# A ranked series of minibinder variants against a head-to-tail stopper

The target was the head-to-tail stopper from Emilbogenvirinae: MKRLLAPFAGLRFRREYAVEWVHLAPDTERPGEQKVVTTQSEATRSWEVARSASKWLNGAPGVIWARVVERSVREEREHWWLPWRTTGETRWYELELGGSEGKPIFQTD

The starting design was a 64-residue minibinder: MEGLKFIGFSKEFDEKTRILTATFTFRDKEGREIVQIAPGRVKDEDELRFFARIAYKVYEGLYQ

Here is the predicted structure of the unmutated complex.
């Protein structure tokens, strides 16, 4: 048992979400041709917004497909009165949905 | 993208409904305008900015 960890530690994980999409873009090295490019949005804490944007992107012109990706972000604080600090994150992974309520299931690496 | 020329982009936010709508306009070879509209409900300023930036990234990709 560690008394320093129980009341104020200082370690938690949260989820971030983003939208990844694949689209066609002009190939500057081959005039008149196109190339495939992968782009990702900035992160959001709202999986519902990411999901809505992904659905929209799947219908957008020039977009081949879009999906929601997620990552786990590690946060720490030295004391309970201090703001949380980001201390690490996993790579981005495709969002996994599960559970009876349809909420995301978080996975650690 | 196949024979379509991108000619217009706009975004409009309706404060009452809180729906941000991105509109993309294309012209085909016959000169017909094709409009694609992407609405999205946003809860706060952070979500508004997030959706708007995605729409702008799509717009940027159409011009590359």
């Amino acid at each position: 048992m560690k008394r320093l960890l129980a009341p104020f530690a200082g370690l938690r994980f949260r989820r971030e979400y983003a939208v990844e999409w694949v689209h066609l873009a002009p190939d500057t090295e081959r005039p008149g041709e196109q190339k495939v490019v992968t782009t990702q949005s900035e992160a959001t804490r709202s999986w519902e917004v990411a999901r809505s944007a992904s659905k929209w992107l799947n219908g957008a012109p020039g977009v081949i497909w879009a999906r929601v990706v997620e990552r786990s972000v590690r946060e720490e604080r030295e004391h309970w009165w201090l703001p949380w600090r980001t201390t690490g994150e996993t790579r981005w992974y495709e969002l996994e949905l599960g559970g009876s309520e349809g909420k995301p299931i978080f996975q650690t690496d | 993208m196949e024979g379509l020329k991108f000619i217009g982009f706009s975004k409009e936010f309706d404060e009452k409904t809180r729906i941000l709508t991105a509109t993309f306009t294309f012209r085909d070879k016959e000169g017909r305008e094709i409009v694609q509209i992407a609405p999205g409900r946003v809860k706060d300023e952070d979500e508004l900015r997030f959706f708007a930036r995605i729409a702008y990234k799509v717009y940027e990709g159409l011009y590359q």

## The site

The site combined a target helix bearing V49, S52, A53, W56 and L57, the following loop with A60 and P61, and strand residues including W21 and S41. Another target loop supplied E42 and T44.

In the starting design, the binder's helix laid F50 against target S41, E42, T44 and V49, and brought F51, I54 and V58 against target W56. Binder R53 formed a salt bridge with target E42. From the binder's strands, F24 and A38 met target W56, and F26 met target P61.

All structures and binding effects described here were computed, and none was measured. Every mutation was made in the binder.

## Mutant 1: A38->M/F51->M

A38, in the binder's third strand, and F51, in its helix, both rested on target W56. Relative to the starting design, changing both to methionine strengthened the predicted association with the target.

M38 touched target W56 and A60 and made a backbone hydrogen bond to W56, while M51 met target A53 and W56. Binder F24 gained contact with target P61, and binder V58 left target W56. Flexible methionines may have fitted around the indole ring more closely, although neither mutation could be credited alone. Both were carried forward.

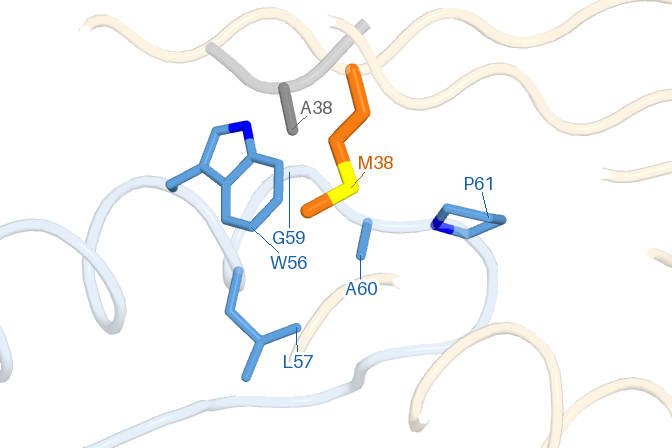
A38->M near target W56, A60 and P61, with the old side chain in gray, the new one in orange and target residues in blue. In every panel, a dashed line is a polar contact in that particular model; the text goes by what most predictions agree on, which may be fewer bonds.

## Mutant 2: L20->R/L62->M

L20, in the second strand, grazed target W56, and L62, in the helix, lay against target P61. With L20->R/L62->M in place, predicted binding was far weaker than for the best design so far.

No reliable binding arrangement emerged. A charge near the hydrophobic interface may have been costly, but its effect could not be separated from that of the methionine.

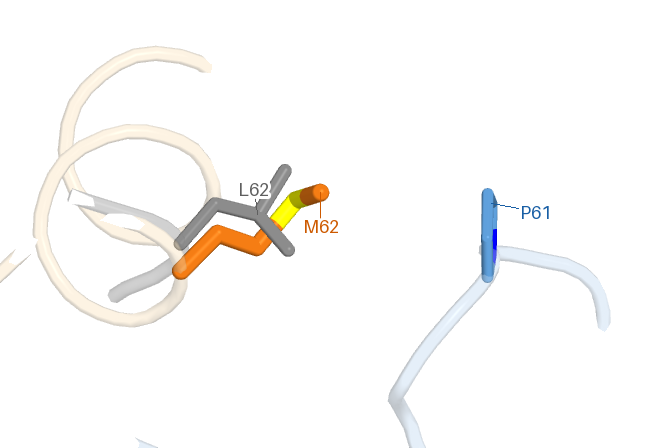
L62->M beside target P61.

## Mutant 3: F26->Y/E47->K

F26, in the second strand, touched target P61, and E47, in the helix, touched target V49. F26->Y/E47->K rendered the binder far less potent at binding the target in the prediction.

The mutant could not be placed on the target with confidence. The added hydroxyl, the reversed charge or both could have been responsible.

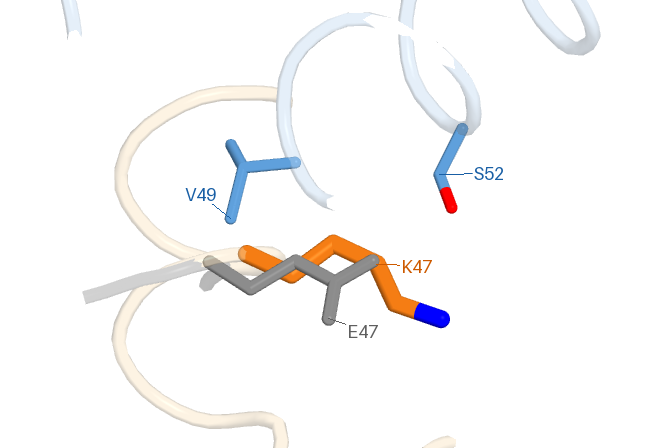
E47->K near target V49 and S52.

## Mutant 4: E47->I/F50->Y

Binder E47 leaned on target V49, while F50, a helical turn away, spanned target V19, S41, E42, T44, V49 and A53. As far as predicted binding went, E47->I/F50->Y was highly detrimental.

The geometry of the complex was left uncertain. The closely surrounded ring may have had no room for a hydroxyl, or the glutamate may have mattered, since both mutants that replaced it had fared badly.

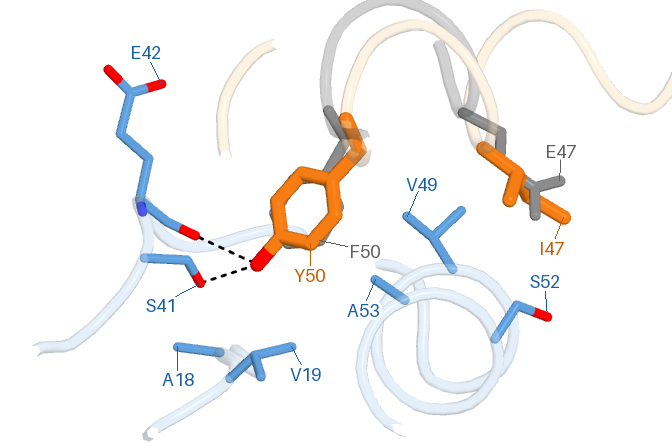
E47->I/F50->Y among target V19, S41, E42, V49 and A53.

## Mutant 5: A22->L

A22, in the second strand, made only glancing contact with target W56. Next to the best design so far, the A22->L variant was predicted to bind worse.

The leucine did settle against target W56, but binder I54 lost target V19. The added bulk may have nudged the binder's helix aside, so that one contact came at the expense of another.

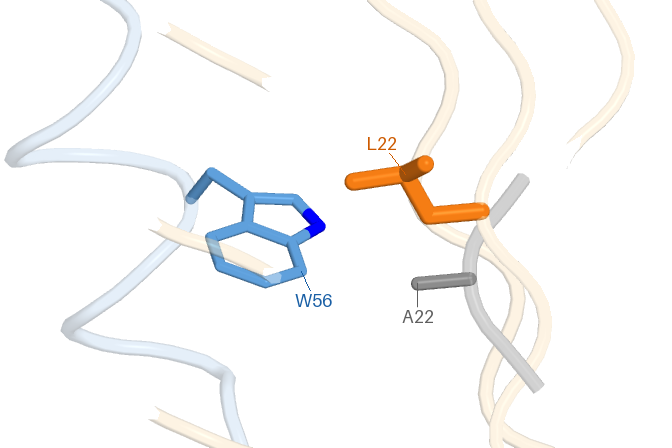
A22->L beside target W56.

## Mutant 6: Q64->R

Q64, the binder's last residue, brushed target P26 and T28. For Q64->R, the computed binding verdict was neutral.

The arginine found no lasting partner on the target. Exchanging polar side chains at a presumably mobile chain end seemed to matter little, and the mutation was not kept.

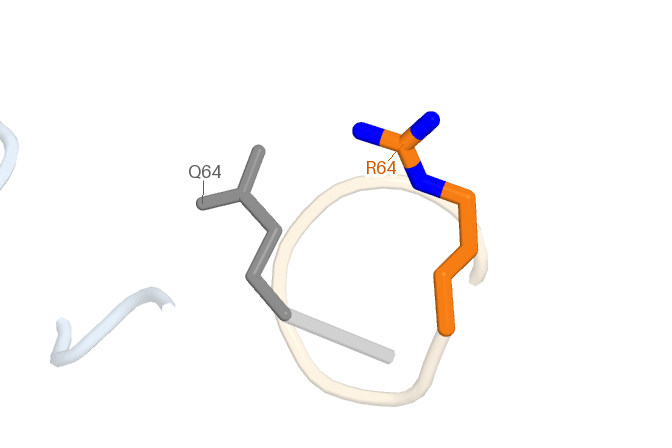
Q64->R, with the old binder laid onto the new pose and no target residue close enough to be drawn.

## Mutant 7: F24->R

F24, in the second strand, sat against target P61. Relative to the best design so far, F24->R greatly weakened the predicted association.

No dependable model of the complex resulted. Aromatic rings pack well against proline, and arginine probably disrupted that pairing by bringing a charge into nonpolar surroundings.

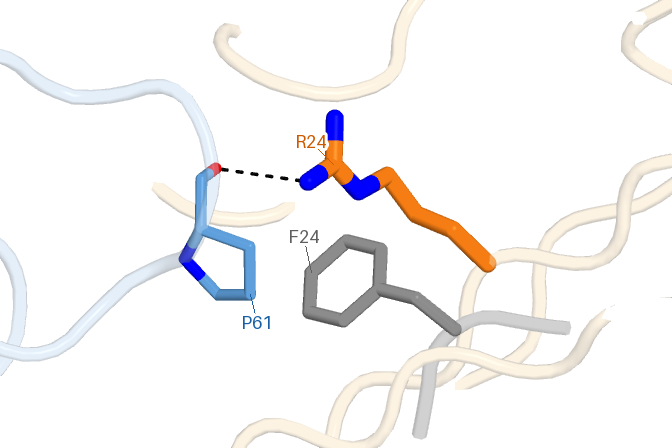
F24->R beside target P61.

## Mutant 8: V58->W

V58, in the binder's helix, touched target W21 and A60. With V58->W in place, modelled binding was weaker than for the best design so far.

The tryptophan reached target W56, L57, A60 and P61 and hydrogen-bonded to the P61 backbone. However, binder F24 and F26 both lost target P61, and binder M38 lost its backbone hydrogen bond to target W56. The large ring apparently made its contacts by displacing more useful ones.

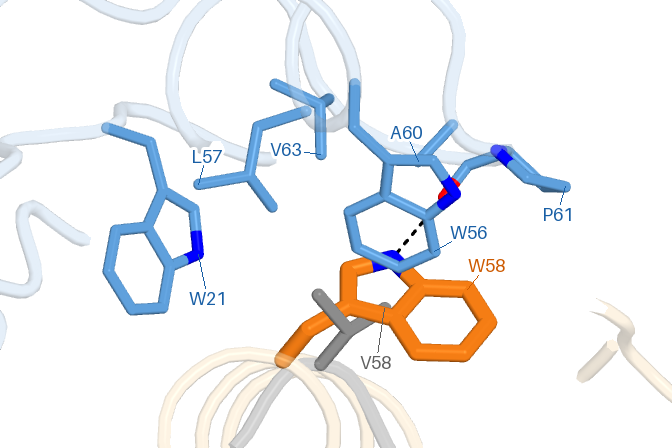
V58->W among target W21, W56, L57, A60 and P61.

## Mutant 9: F24->V

Here the ring of binder F24, which lay on target P61, was exchanged for a small branched side chain. F24->V was predicted to render the binder far less potent at binding the target.

The mutant had no convincing placement. Since valine and arginine both fared badly, the position probably needed the size and shape of the ring as well as its hydrophobicity, whether for the interface or for the binder's own core.

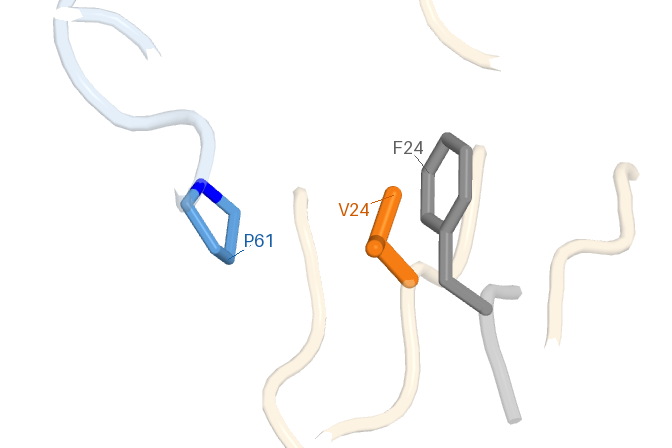
F24->V beside target P61.

## Mutant 10: V58->K

Lysine replaced binder V58, the neighbor of target W21 and A60. In terms of computed binding, V58->K was strongly detrimental.

Its new contacts could not be established. A long, charged side chain was probably hard to accommodate where a compact, nonpolar one had been.

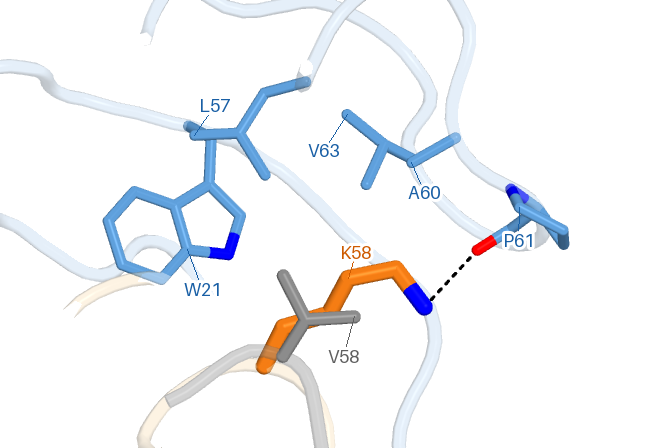
V58->K near target W21, L57, A60 and P61.

## Mutant 11: V58->F

Phenylalanine took the place of binder V58 beside target W21 and A60. Compared with the best design so far, the V58->F variant was expected to bind worse.

The ring met target W21, H23 and V63, and binder K57 gained target T39. Meanwhile binder F24 lost target P61, and target W56 lost both its packing with binder I54 and its hydrogen bond with binder M38. All three replacements for V58 were larger than valine, which suggested that space was limited there.

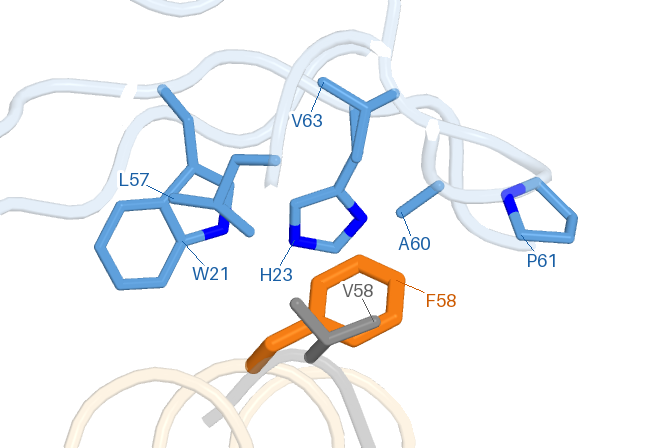
V58->F among target W21, H23, A60 and V63.

## Mutant 12: K57->G

K57, in the binder's helix, lay along target W21. For K57->G, the predicted binding verdict was neutral.

Glycine retained only a trace of that contact, so the lysine side chain seemed to contribute little overall. The best design so far kept K57.

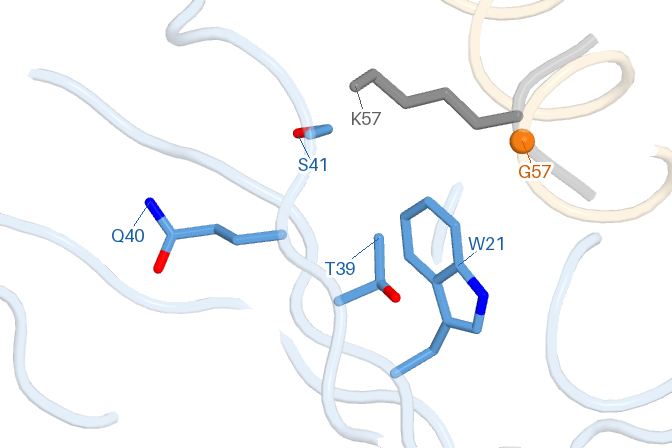
K57->G near target W21, T39, Q40 and S41.

## Mutant 13: I54->Y

I54 projected from the binder's helix into a pocket lined by target V19, W21, S41, W56 and L57. Relative to the best design so far, I54->Y sharply weakened the modelled association.

No trustworthy pose was found. Tyrosine was probably too long for this largely hydrophobic pocket, and its hydroxyl may have lacked a partner.

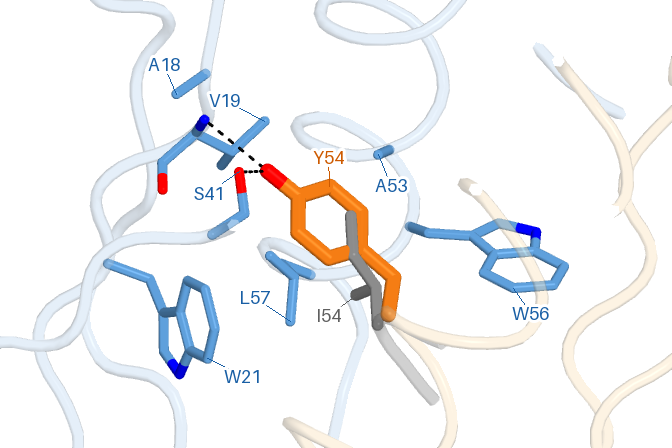
I54->Y among target V19, W21, S41, W56 and L57.

## Mutant 14: L20->V/L62->F

Binder L20 just reached target W56, and binder L62 rested on target P61. With L20->V/L62->F in place, predicted binding was weaker than for the best design so far.

V20 made no persistent target contact. F62 stayed on target P61, but binder F24 lost it. The new ring may have crowded F24, although the shorter side chain at position 20 could also have contributed.

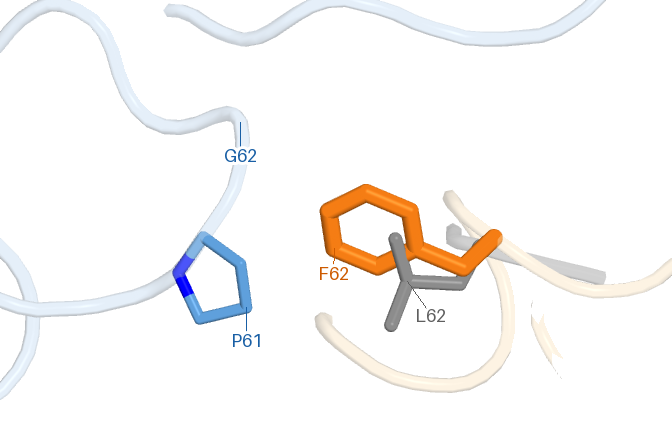
L62->F beside target P61 and G62.

## Mutant 15: L62->K

Binder L62, in contact with target P61, was now changed alone. L62->K rendered the binder less potent at binding the target, as modelled.

The lysine left target P61 and only skimmed target H23 and L24. Loss of nonpolar packing on the proline was a plausible cause.

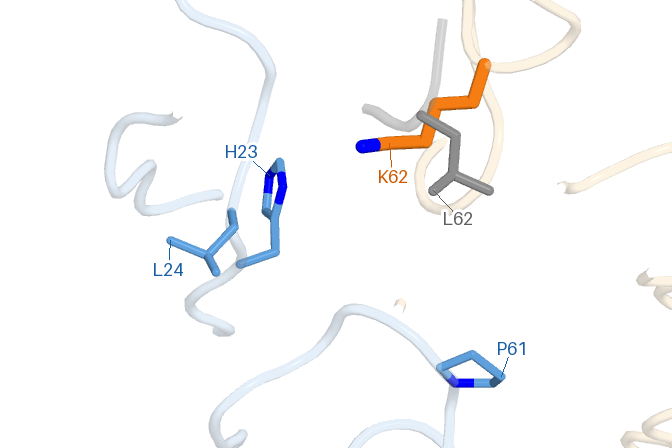
L62->K near target H23, L24 and P61.

## Mutant 16: F50->E

Binder F50 covered target V19, S41, E42, T44, V49 and A53. As far as predicted binding went, F50->E was severely detrimental.

The complex could not be modelled reliably. Glutamate removed a broad nonpolar surface and may also have repelled target E42. Unlike the earlier double mutant containing tyrosine, this one isolated the importance of position 50.

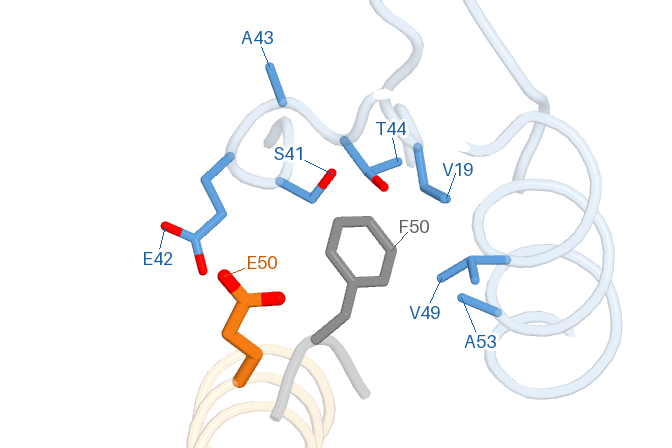
F50->E, with the variant laid onto the earlier design's pose, near target V19, S41, E42, T44 and V49.

## Mutant 17: F6->L

F6, in the binder's first strand, had no sustained contact with the target. Next to the best design so far, the F6->L variant was predicted to bind far better.

Leucine did not engage the target either, although binder M38 gained contact with target P61. The contacts did not explain so large an effect, which may have arisen from packing within the binder. F6->L was carried forward with the two methionine mutations.

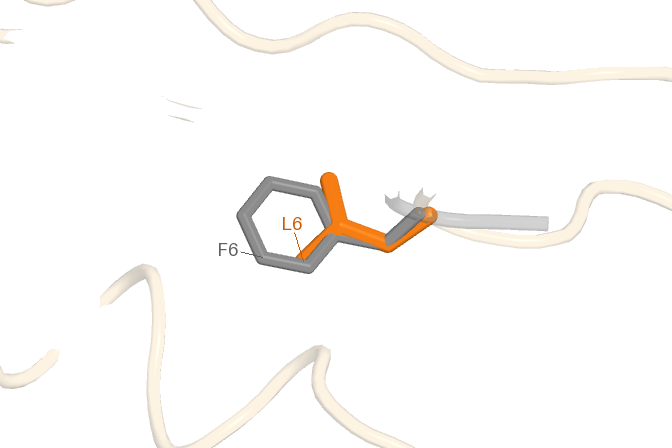
F6->L, with no target residue close enough to be drawn.

## Mutant 18: M1->E/M51->F

M1, at the binder's amino terminus, touched target P61 and G62, while M51, in the helix, touched target A53 and W56. For M1->E/M51->F, the computed binding verdict was strongly unfavorable.

E1 had no stable target contact, whereas the restored F51 met target V49, S52, A53 and W56. Binder V58 traded target P61 for W21, binder I54 lost target V19, and binder Q64 lost target P26. The rigid ring may have shifted the helix, or losing M1 may have loosened the hold on the target loop. The two effects were not separated.

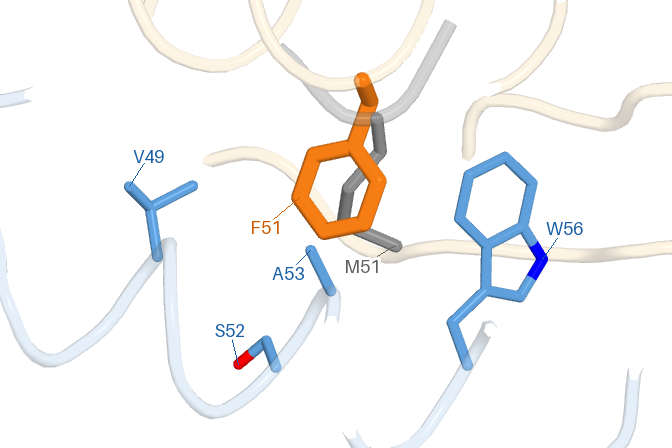
M51->F among target V49, S52, A53 and W56.

## Mutant 19: G40->I

G40, in the third strand, lay only just within reach of target W56. Relative to the best design so far, G40->I strengthened the predicted association.

Isoleucine packed against target S52 and W56, and binder K57 gained a hydrogen bond to the backbone of target Q40. Binder L20, M38 and F50 lost contact with target W56, P61 and V19, respectively. Filling the space beside the target helix probably outweighed those losses, and the mutation was kept.

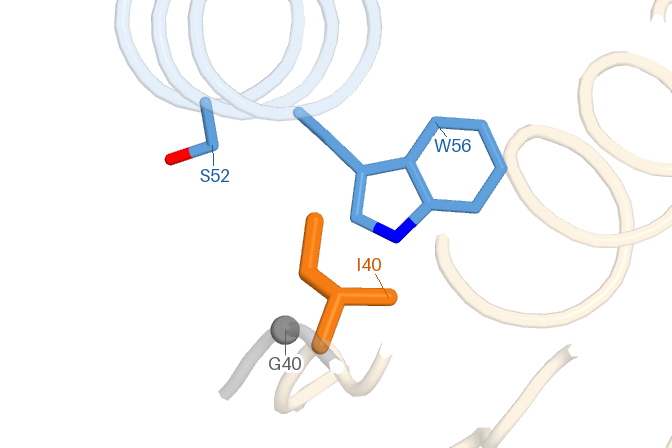
G40->I beside target S52 and W56.

## The final design

The best design overall carried F6->L/A38->M/G40->I/F51->M and was predicted to bind far better than the starting design, with a confidently modelled interface.

Its sequence was: MEGLKLIGFSKEFDEKTRILTATFTFRDKEGREIVQIMPIRVKDEDELRFMARIAYKVYEGLYQ

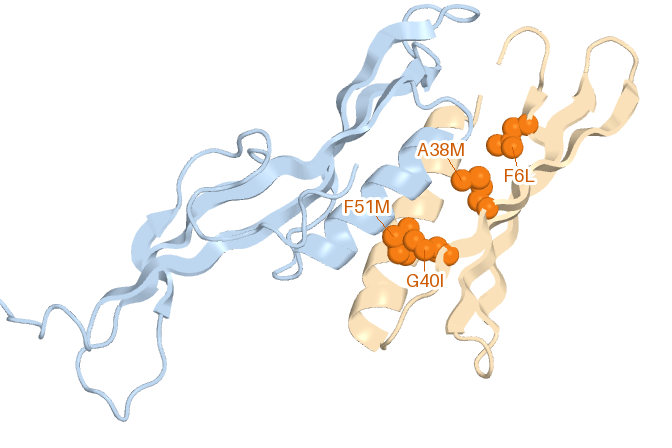
The whole final complex, with the target in pale blue, the binder in pale orange and the side chains that differ from the start as orange spheres.

## What this target wanted from a binder

The predictions favored a closely fitted, nonpolar surface around target W56 and P61. Binder M38, I40 and M51 surrounded the tryptophan, with a small alanine preferred to leucine at position 22. Binder F24, F26 and L62 covered the proline, and the evidence for an aromatic ring was clearest at 24. Away from the interface, leucine was strongly preferred to phenylalanine at 6.

Along the binder's helix, the predictions favored phenylalanine at 50, an aliphatic isoleucine at 54 and a compact valine at 58. Binder R53 retained its salt bridge with target E42, though its contribution was untested, while positions 57 and 64 tolerated the changes tried.

The predictions argued against charge at binder positions 24, 50, 58 and 62, a small side chain at 24, and bulky rings at 54 and 58. Added bulk was favored where it seemed to fill a gap, as at 40, and disfavored where it seemed to crowd the existing interface.